The binder covers a mostly helical surface of the phage ABA sandwich domain-containing protein from Paenibacillus, where exposed aromatic and aliphatic side chains lie among charged ones. It is a 73-residue minibinder and meets this surface with its first and third helices.

Target sequence: MSERVITNAEILAEPPGRELDAYIAIKVMGFKEITIVGSHYFTDPIDTQVKPYSTDISAAWEVEEQIKELGLTVEYTGSLKQVVLGTGEYVGMFDFIHATAEQRCKAALLAVIGGSGNE

Starting binder: NGLSREEKGAVYMEMLSAALKAENLDEAIEEIRKIANAAPGYKVKNETEFIEIARRVYLLAEAMKELMERANQ

Folding the sequences together gives this model.
């Protein structure tokens, strides 16, 4: 875990769900660890369940707000174009405005990894 | 009967132009709302969807402003 760097390809291939949500919680939202109890993922404090960032637009808003707090809006918007382009050939304002929770989460992860010094 | 992808894109570009001039999100939302209300055939499901759209237009505007500032450095 601590010895591996998550690649862009692995991020793009990650399906929406609790694993992607866990990545978001740690890498973007700033939680320190994830505790697994049965099929449920929890953040610190342990009584807070990991939000469905990658499947719920309301939760994805929090991810975008965090990206703004991190000062990564340029990186995020560039990554979002990359993610949306990967699902089709047309990319424009409509595709950016209506990006899914999954696409936003992937773009946020790409922005944080790309902005953290692996440039 | 709603607007096409291209027609909505044109409305969003007008909103982006207004957001680029805004000093904050609240000001951007006010101007974006005027544009949405004036755009023939443009509809959103509810206030929550409208605010979500406006916030993303403003996010893009902020990214463009930051990119321009980086170019000046």
């Amino acid at each position: 875990m601590s010895e591996r760097v998550i690649t862009n390809a692995e991020i793009l291939a990650e399906p929406p769900g609790r694993e992607l949500d866990a990545y978001i919680a740690i890498k973007v939202m700033g939680f320190k660890e994830i505790t697994i109890v049965g099929s449920h993922y929890f953040t610190d404090p342990i009584d807070t369940q990991v939000k469905p960032y990658s499947t719920d637009i309301s939760a994805a808003w929090e991810v975008e707000e965090q990206i703004k707090e991190l000062g990564l809006t340029v990186e995020y918007t560039g990554s979002l174009k990359q993610v949306v382009l990967g699902t089709g050939e047309y990319v424009g304002m409509f595709d950016f405005i209506h990006a899914t929770a999954e696409q936003r989460c992937k773009a946020a992860l790409l922005a944080v990894i790309g902005g953290s010094g692996n440039e | 009967n709603g607007l096409s992808r291209e027609e909505k894109g044109a409305v969003y570009m007008e909103m982006l132009s207004a957001a680029l001039k805004a000093e904050n999100l609240d000001e951007a939302i006010e101007e974006i709302r005027k544009i949405a209300n004036a755009a023939p055939g443009y509809k959103v499901k509810n206030e929550t969807e409208f605010i979500e759209i406006a916030r993303r237009v403003y996010l893009l505007a902020e990214a463009m402003k930051e990119l321009m500032e980086r170019a000046n450095q």

Every structure and binding effect described here is computed, not measured. Each variant is made from the template, the best design so far. Replaced residues always belong to the binder, and the residues they touch belong to the target.

The first variant changes Lys8 to Tyr in helix 1 and Glu52 to Asp in helix 3. Lys8 rests on target Phe94, and Glu52 forms a salt bridge with Arg104. The pair is expected to strengthen the complex, and it becomes the template. Tyr8 stays on Phe94, while Asp52 keeps the bridge, meets Ile57 and Trp61, and hydrogen-bonds to the latter. The shorter acid probably fits better between tryptophan and arginine, though Tyr8 may also contribute.

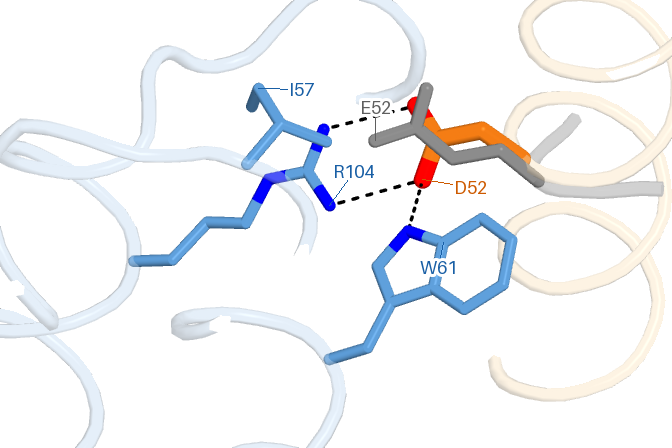
Glu52 to Asp beside target Ile57, Trp61 and Arg104, with the old side chain gray, the new one orange and target residues blue. The close-ups each come from a single predicted structure, whose polar contacts are dashed; the discussion ignores those that don't recur across predictions.

Thr48 to Leu, Glu66 to Ile and Leu67 to Glu all fall in helix 3. Thr48 grazes target Trp61, and the other two touch Val74. According to the prediction, this variant holds the target better, so all three replacements carry forward. Leu48 settles against Trp61, Ile66 spans Thr73 and Val74, and Glu67 remains on Val74. The added nonpolar contact may outweigh some packing lost by binder Leu59, Leu60 and Ala63.

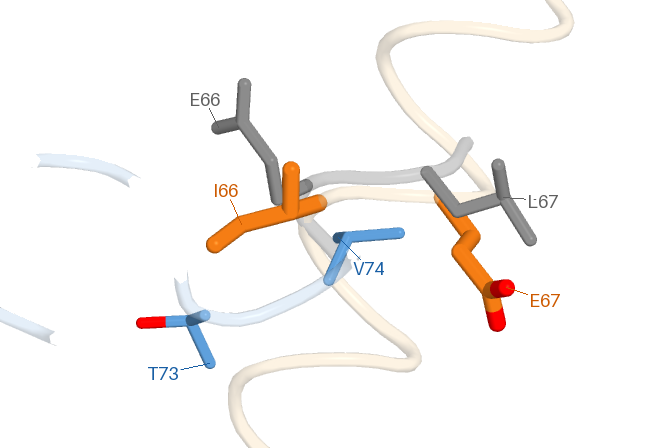
Glu66 to Ile and Leu67 to Glu, with target Thr73 and Val74.

Next come Met13 to Ile, Asp52 to Glu and Ala63 to Arg. Met13 touches target Met93, Asp52 links Trp61 and Arg104, and Ala63 faces Val74 and Thr77. The calculation places this variant far below the template. No reliable pose emerges, so crowding by arginine in an alanine's space is only a possible cause.

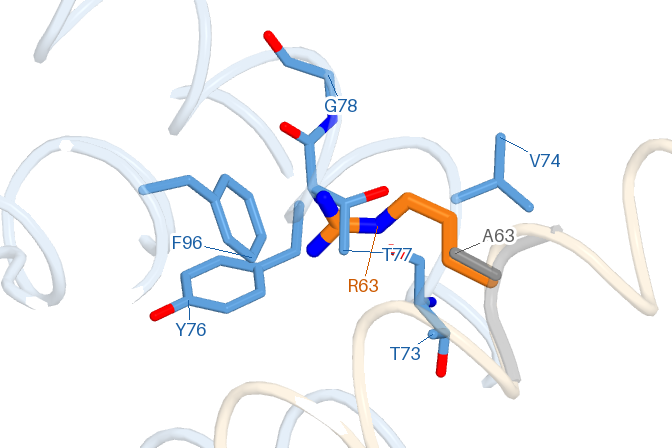
Ala63 to Arg, laid onto the template's pose near target Thr73, Val74 and Thr77.

Another variant combines Gly9 to Asp, Glu49 to His and Arg56 to Ser. Gly9 and Glu49 only brush target Met93 and His98, respectively. Arg56 pairs with Glu64 and lies against Ile97 and the like-charged Arg104. A stronger complex is expected, and this becomes the template. Asp9 hydrogen-bonds to the Phe94 backbone, His49 stays marginal, and Ser56 retains Ile97, while binder Leu48, Val57 and Leu59 gain packing. Both the new bond and the relief of repulsion near Arg104 plausibly help.

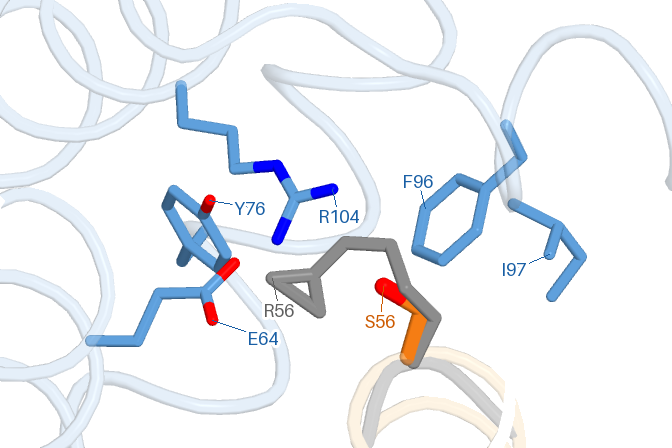
Arg56 to Ser, with target Glu64, Ile97 and Arg104.

Tyr12 to Arg is paired with Leu48 to Phe. Tyr12 nestles among target Met93, Phe94, Ile97 and His98, hydrogen-bonding to the histidine, and Leu48 covers Ile57 and Trp61. The binder is predicted to be much worse at holding the target. Arg12 keeps the bond but packs only against Phe94, which binder Arg5 and Tyr8 no longer cover, and Phe48 adds Ser58. Losing the ring from this nonpolar patch is the likelier cause.

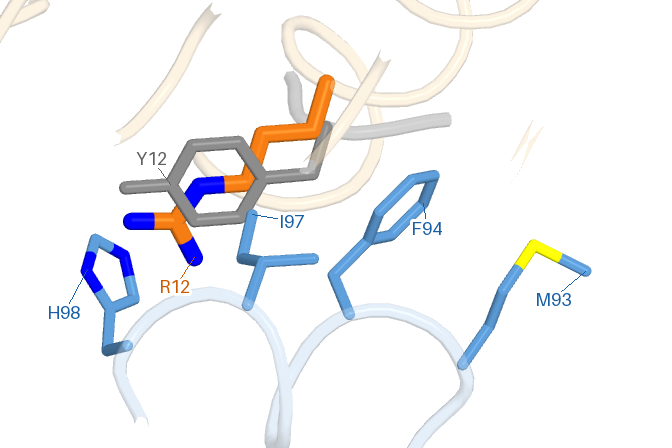
Tyr12 to Arg among target Met93, Phe94, Ile97 and His98.

Leu16 to Phe, Leu48 to Gly and Ile66 to Leu alter three sites, facing target Met93, the Ile57 and Trp61 pair, and the Thr73 and Val74 pair. The computed result falls far below the template. Phe16 and Leu66 keep the same partners, but Gly48 has no steady contact and binder Asp52 loses its salt bridge. Removing the side chain at 48 may loosen this end of helix 3.

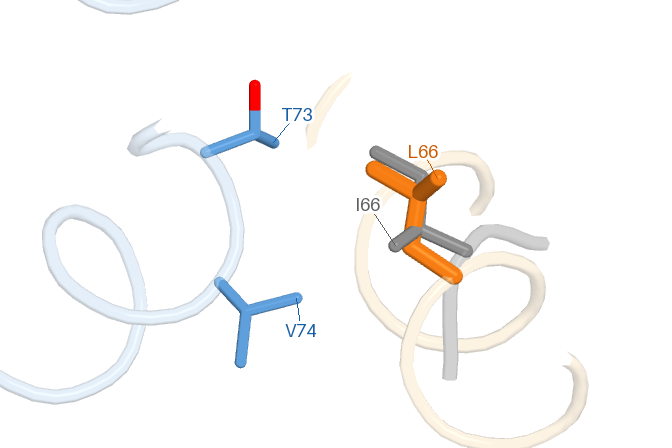
Ile66 to Leu beside target Thr73 and Val74.

The next variant takes His49 to Phe, Ser56 to Arg and Glu62 to Asp. His49 skims target His98, Ser56 touches Ile97, and Glu62 bridges to Lys68. These replacements are expected to weaken the complex. Phe49 finds no steady partner, Asp62 loses the bridge, and Arg56 regains Glu64 but again sits beside Arg104. Renewed repulsion and an acid too short for Lys68 could each cost something.

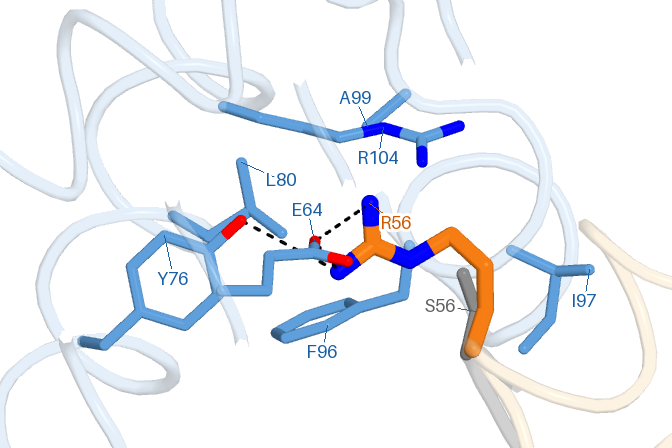
Ser56 to Arg, with target Glu64, Ile97 and Arg104.

Ile53 to Glu comes with Arg55 to Tyr. Ile53 lies on target Ile97 and His98, while Arg55 lies on Trp61 and pairs with Glu65. According to the prediction, the binder's hold becomes far weaker. Glu53 hydrogen-bonds to His98 but leaves Ile97, and Tyr55 hydrogen-bonds to Glu65 but leaves Trp61. The new bonds seem a poor exchange for nonpolar packing and a salt bridge.

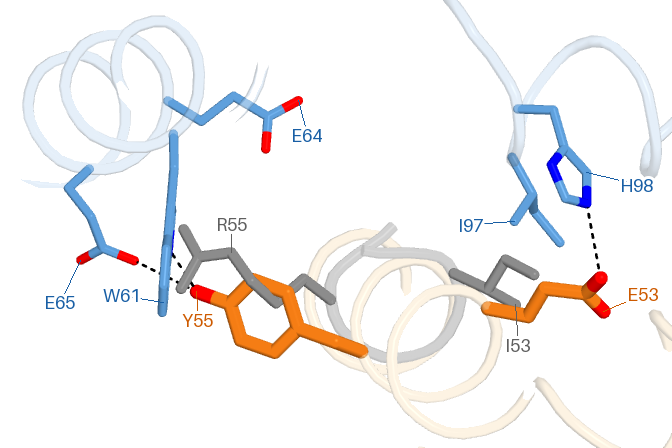
Arg55 to Tyr and Ile53 to Glu, with target Trp61, Glu65, Ile97 and His98.

Ile51 to Thr, Arg55 to Val and Glu67 to Asp shorten three side chains. The first two contact target Trp61, with Arg55 also reaching Glu65, and Glu67 touches Val74. Modelling ranks the variant far below the template. It yields no dependable pose, though less cover for Trp61 and the missing positive charge are plausible causes.

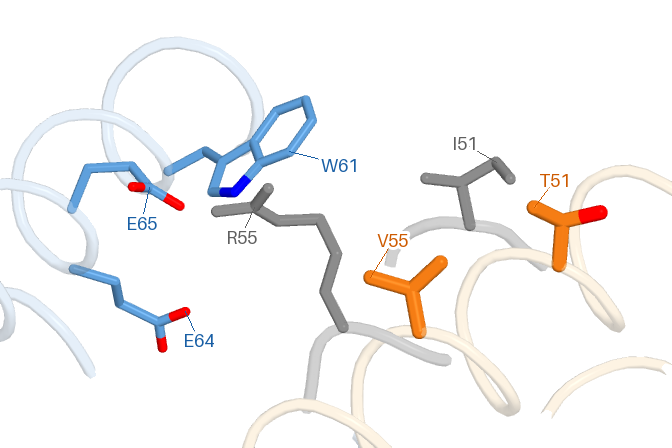
Arg55 to Val and Ile51 to Thr near target Trp61, Glu64 and Glu65.

Tyr8 to Met and Asp52 to Tyr replace a ring on target Phe94 and the acid between Trp61 and Arg104. The pair is expected to weaken the complex greatly. Met8 keeps Phe94. Tyr52 packs broadly and hydrogen-bonds to the backbone of His98 and Ala99, but gives up the Arg104 bridge and the Trp61 bond. Charge and fit appear to matter more here than extent of contact.

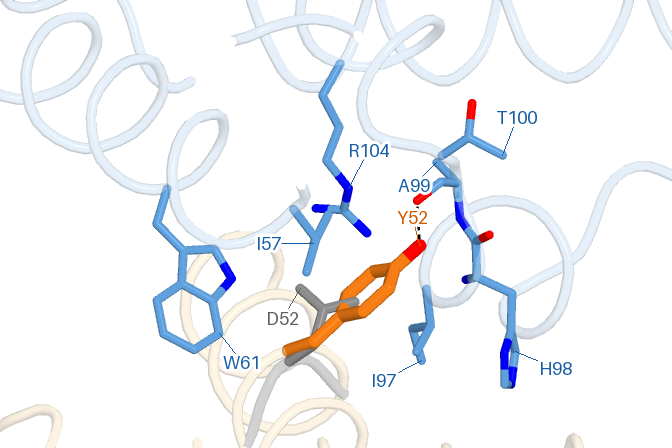
Asp52 to Tyr among target Ile57, Trp61, His98, Ala99 and Arg104.

In helix 1, Asp9 to Glu and Tyr12 to Phe alter the residues that hydrogen-bond to the target's Phe94 backbone and His98, respectively. The prediction makes this binder worse at holding the target. Glu9 bonds to the backbone of both Met93 and Phe94. Phe12 keeps the ring's packing but cannot bond to His98, which gains a bond from binder His49 and loses packing from binder Ile53. The tyrosine hydroxyl probably matters, although its effect is not isolated.

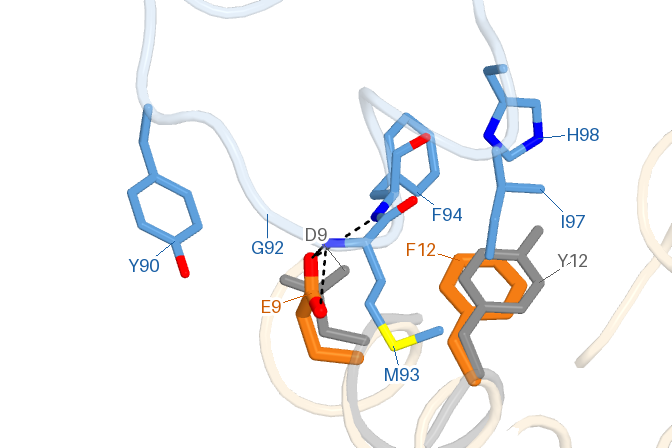
Tyr12 to Phe and Asp9 to Glu, with target Gly92, Met93, Phe94, Ile97 and His98.

Arg55 to Met, Ile66 to Met and Arg70 to Phe follow. Arg55 engages target Trp61 and Glu65, while Ile66 and Arg70 share Val74. The calculation puts this variant far beneath the template. Its pose is uncertain, but methionine cannot form a salt bridge with Glu65, which may be part of the reason.

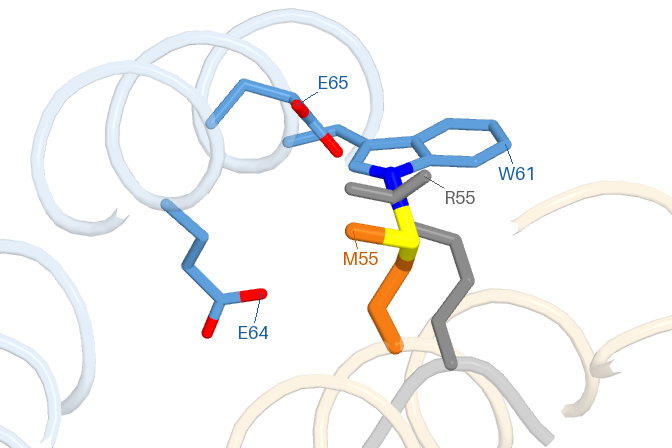
Arg55 to Met near target Trp61, Glu64 and Glu65.

Another variant takes Asp52 to Ile, Leu59 to Arg and Leu60 to Ile. Asp52 bonds to target Trp61 and Arg104, Leu59 sits among Glu64, Lys68 and Tyr76, and Leu60 meets Phe96. A much weaker complex is expected. Ile52 retains only Ile57, whereas Arg59 gains a bridge to Glu65 and a bond to the Glu64 backbone, and Ile60 adds Met93. These gains apparently cannot make up for the aspartate's polar contacts.

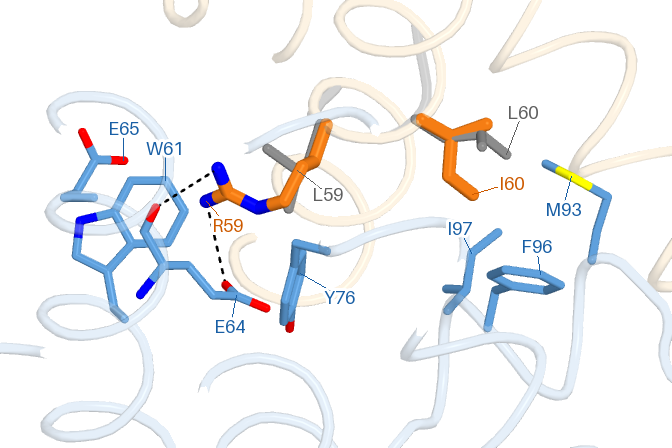
Leu59 to Arg and Leu60 to Ile, with target Glu64, Glu65, Tyr76, Met93 and Phe96.

Asp9 to Phe, Asp52 to Met and Arg55 to Val put nonpolar side chains where charged ones meet the target's Phe94 backbone, Arg104 and Glu65. According to the prediction, the binder holds the target far less well. There is no trustworthy pose to inspect, but none of the new side chains could supply those polar interactions.

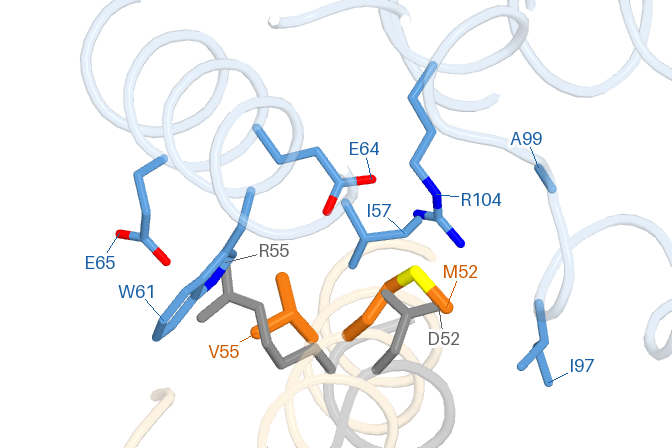
Asp52 to Met and Arg55 to Val near target Trp61, Glu65 and Arg104.

Next are Arg5 to Lys, Val57 to Arg and Glu67 to Asp. Arg5 touches target Phe94 and pairs with Asp95, binder Val57 rests on Ile97, and Glu67 meets Val74. The computed ranking is far below the template. The binder cannot be placed with confidence, so the cause stays open, though a bulky charge beside Ile97 may fit poorly.

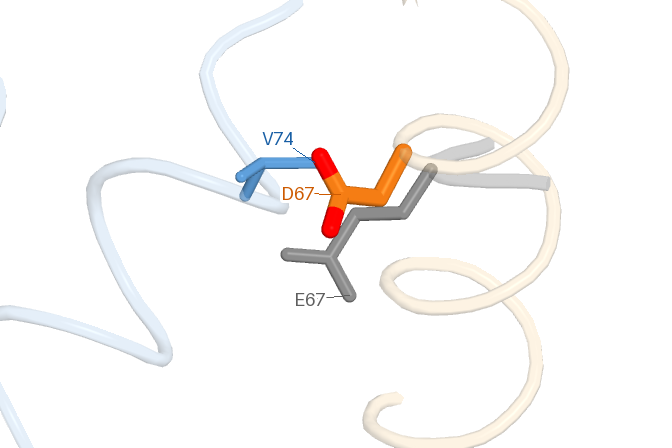
Glu67 to Asp beside target Val74.

Leu48 to Thr and His49 to Glu restore two starting residues. Leu48 covers target Ile57 and Trp61, and His49 hardly reaches His98. The pair is expected to leave the complex about as strong as before, and the template stays. Thr48 still contacts Trp61, Glu49 remains peripheral, and binder Ser56 gains a bond to the Ile97 backbone. This suggests that the earlier gains owe more to the other replacements made alongside Leu48 and His49.

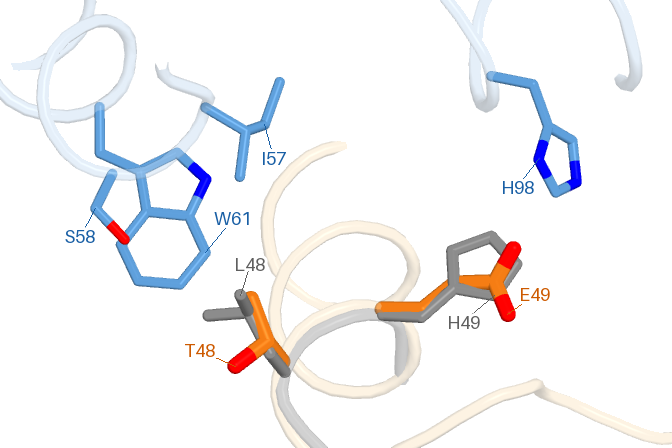
Leu48 to Thr and His49 to Glu, with target Ile57, Ser58, Trp61 and His98.

Met13 to Ile joins Leu59 to Phe and Ile66 to His. Met13 touches target Met93, Leu59 meets Glu64, Lys68 and Tyr76, and Ile66 covers Thr73 and Val74. The binder is predicted to hold the target less well. Ile13 keeps Met93 and Phe59 adds Thr73, but His66 only grazes its partners and binder Glu67 leaves Val74. Thinner packing around Val74 may explain the decline.

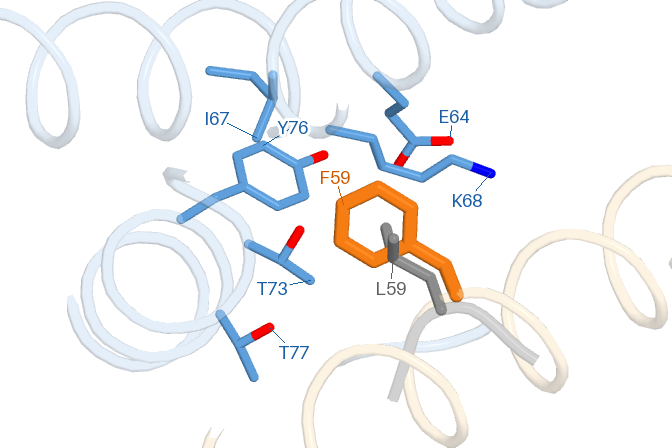
Leu59 to Phe among target Glu64, Lys68, Thr73 and Tyr76.

Arg55 to Met is also tried with Ala63 to Leu and Arg70 to Gln. Arg55 contacts target Trp61 and Glu65, Ala63 sits against Val74 and Thr77, and Arg70 touches Val74. Modelling places the variant far below the template. Without a credible pose, the lost charge at 55 and added bulk at 63 remain conjectural causes.

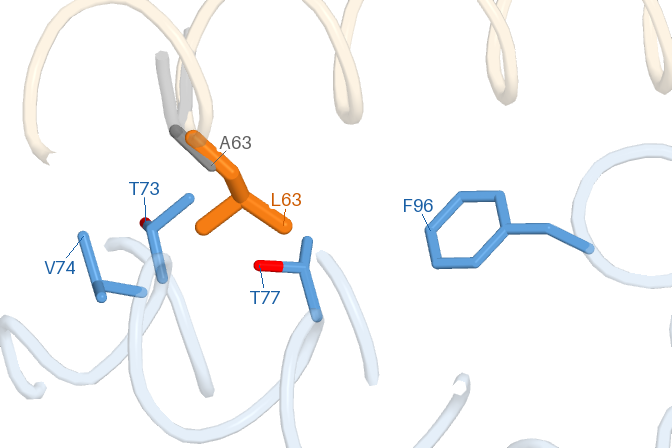
Ala63 to Leu, laid onto the template's pose near target Thr73, Val74, Thr77 and Phe96.

The best design overall is the fourth variant, which has a confidently modelled interface and is predicted to be far better than the start. It carries Lys8 to Tyr, Gly9 to Asp, Thr48 to Leu, Glu49 to His, Glu52 to Asp, Arg56 to Ser, Glu66 to Ile and Leu67 to Glu.

Final binder: NGLSREEYDAVYMEMLSAALKAENLDEAIEEIRKIANAAPGYKVKNELHFIDIARSVYLLAEAMKIEMERANQ

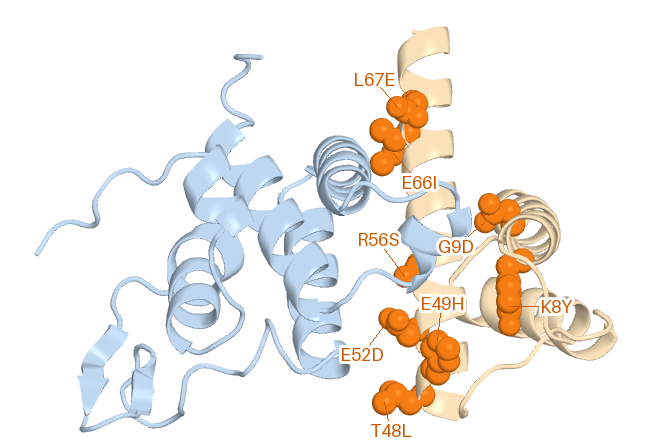
The final complex, with the target pale blue, the binder pale orange and side chains that differ from the start as orange spheres.

Because the replacements come in groups, preferences at single positions are inferences. On binder helix 1, the predictions favor tyrosine at 12, with its ring on target Met93, Phe94 and Ile97 and its hydroxyl at His98, supported by an aspartate at 9 that bonds to the target backbone. On helix 3, they favor aspartate at 52 for target Trp61 and Arg104, and arginine at 55 for Trp61 and Glu65. Every variant that gives up either of these two fares far worse.

Around those anchors, the predictions favor a small neutral residue at binder position 56, alanine at 63, an acid at 62 long enough to reach target Lys68, and aliphatic side chains at 53, 57, 59 and 66. Binder position 48 accepts leucine or threonine against Trp61, and 49 seems peripheral. The predictions argue against a positive charge beside target Arg104, bulk at binder position 63, and trading the salt bridges at 52 and 55 for nonpolar or aromatic side chains.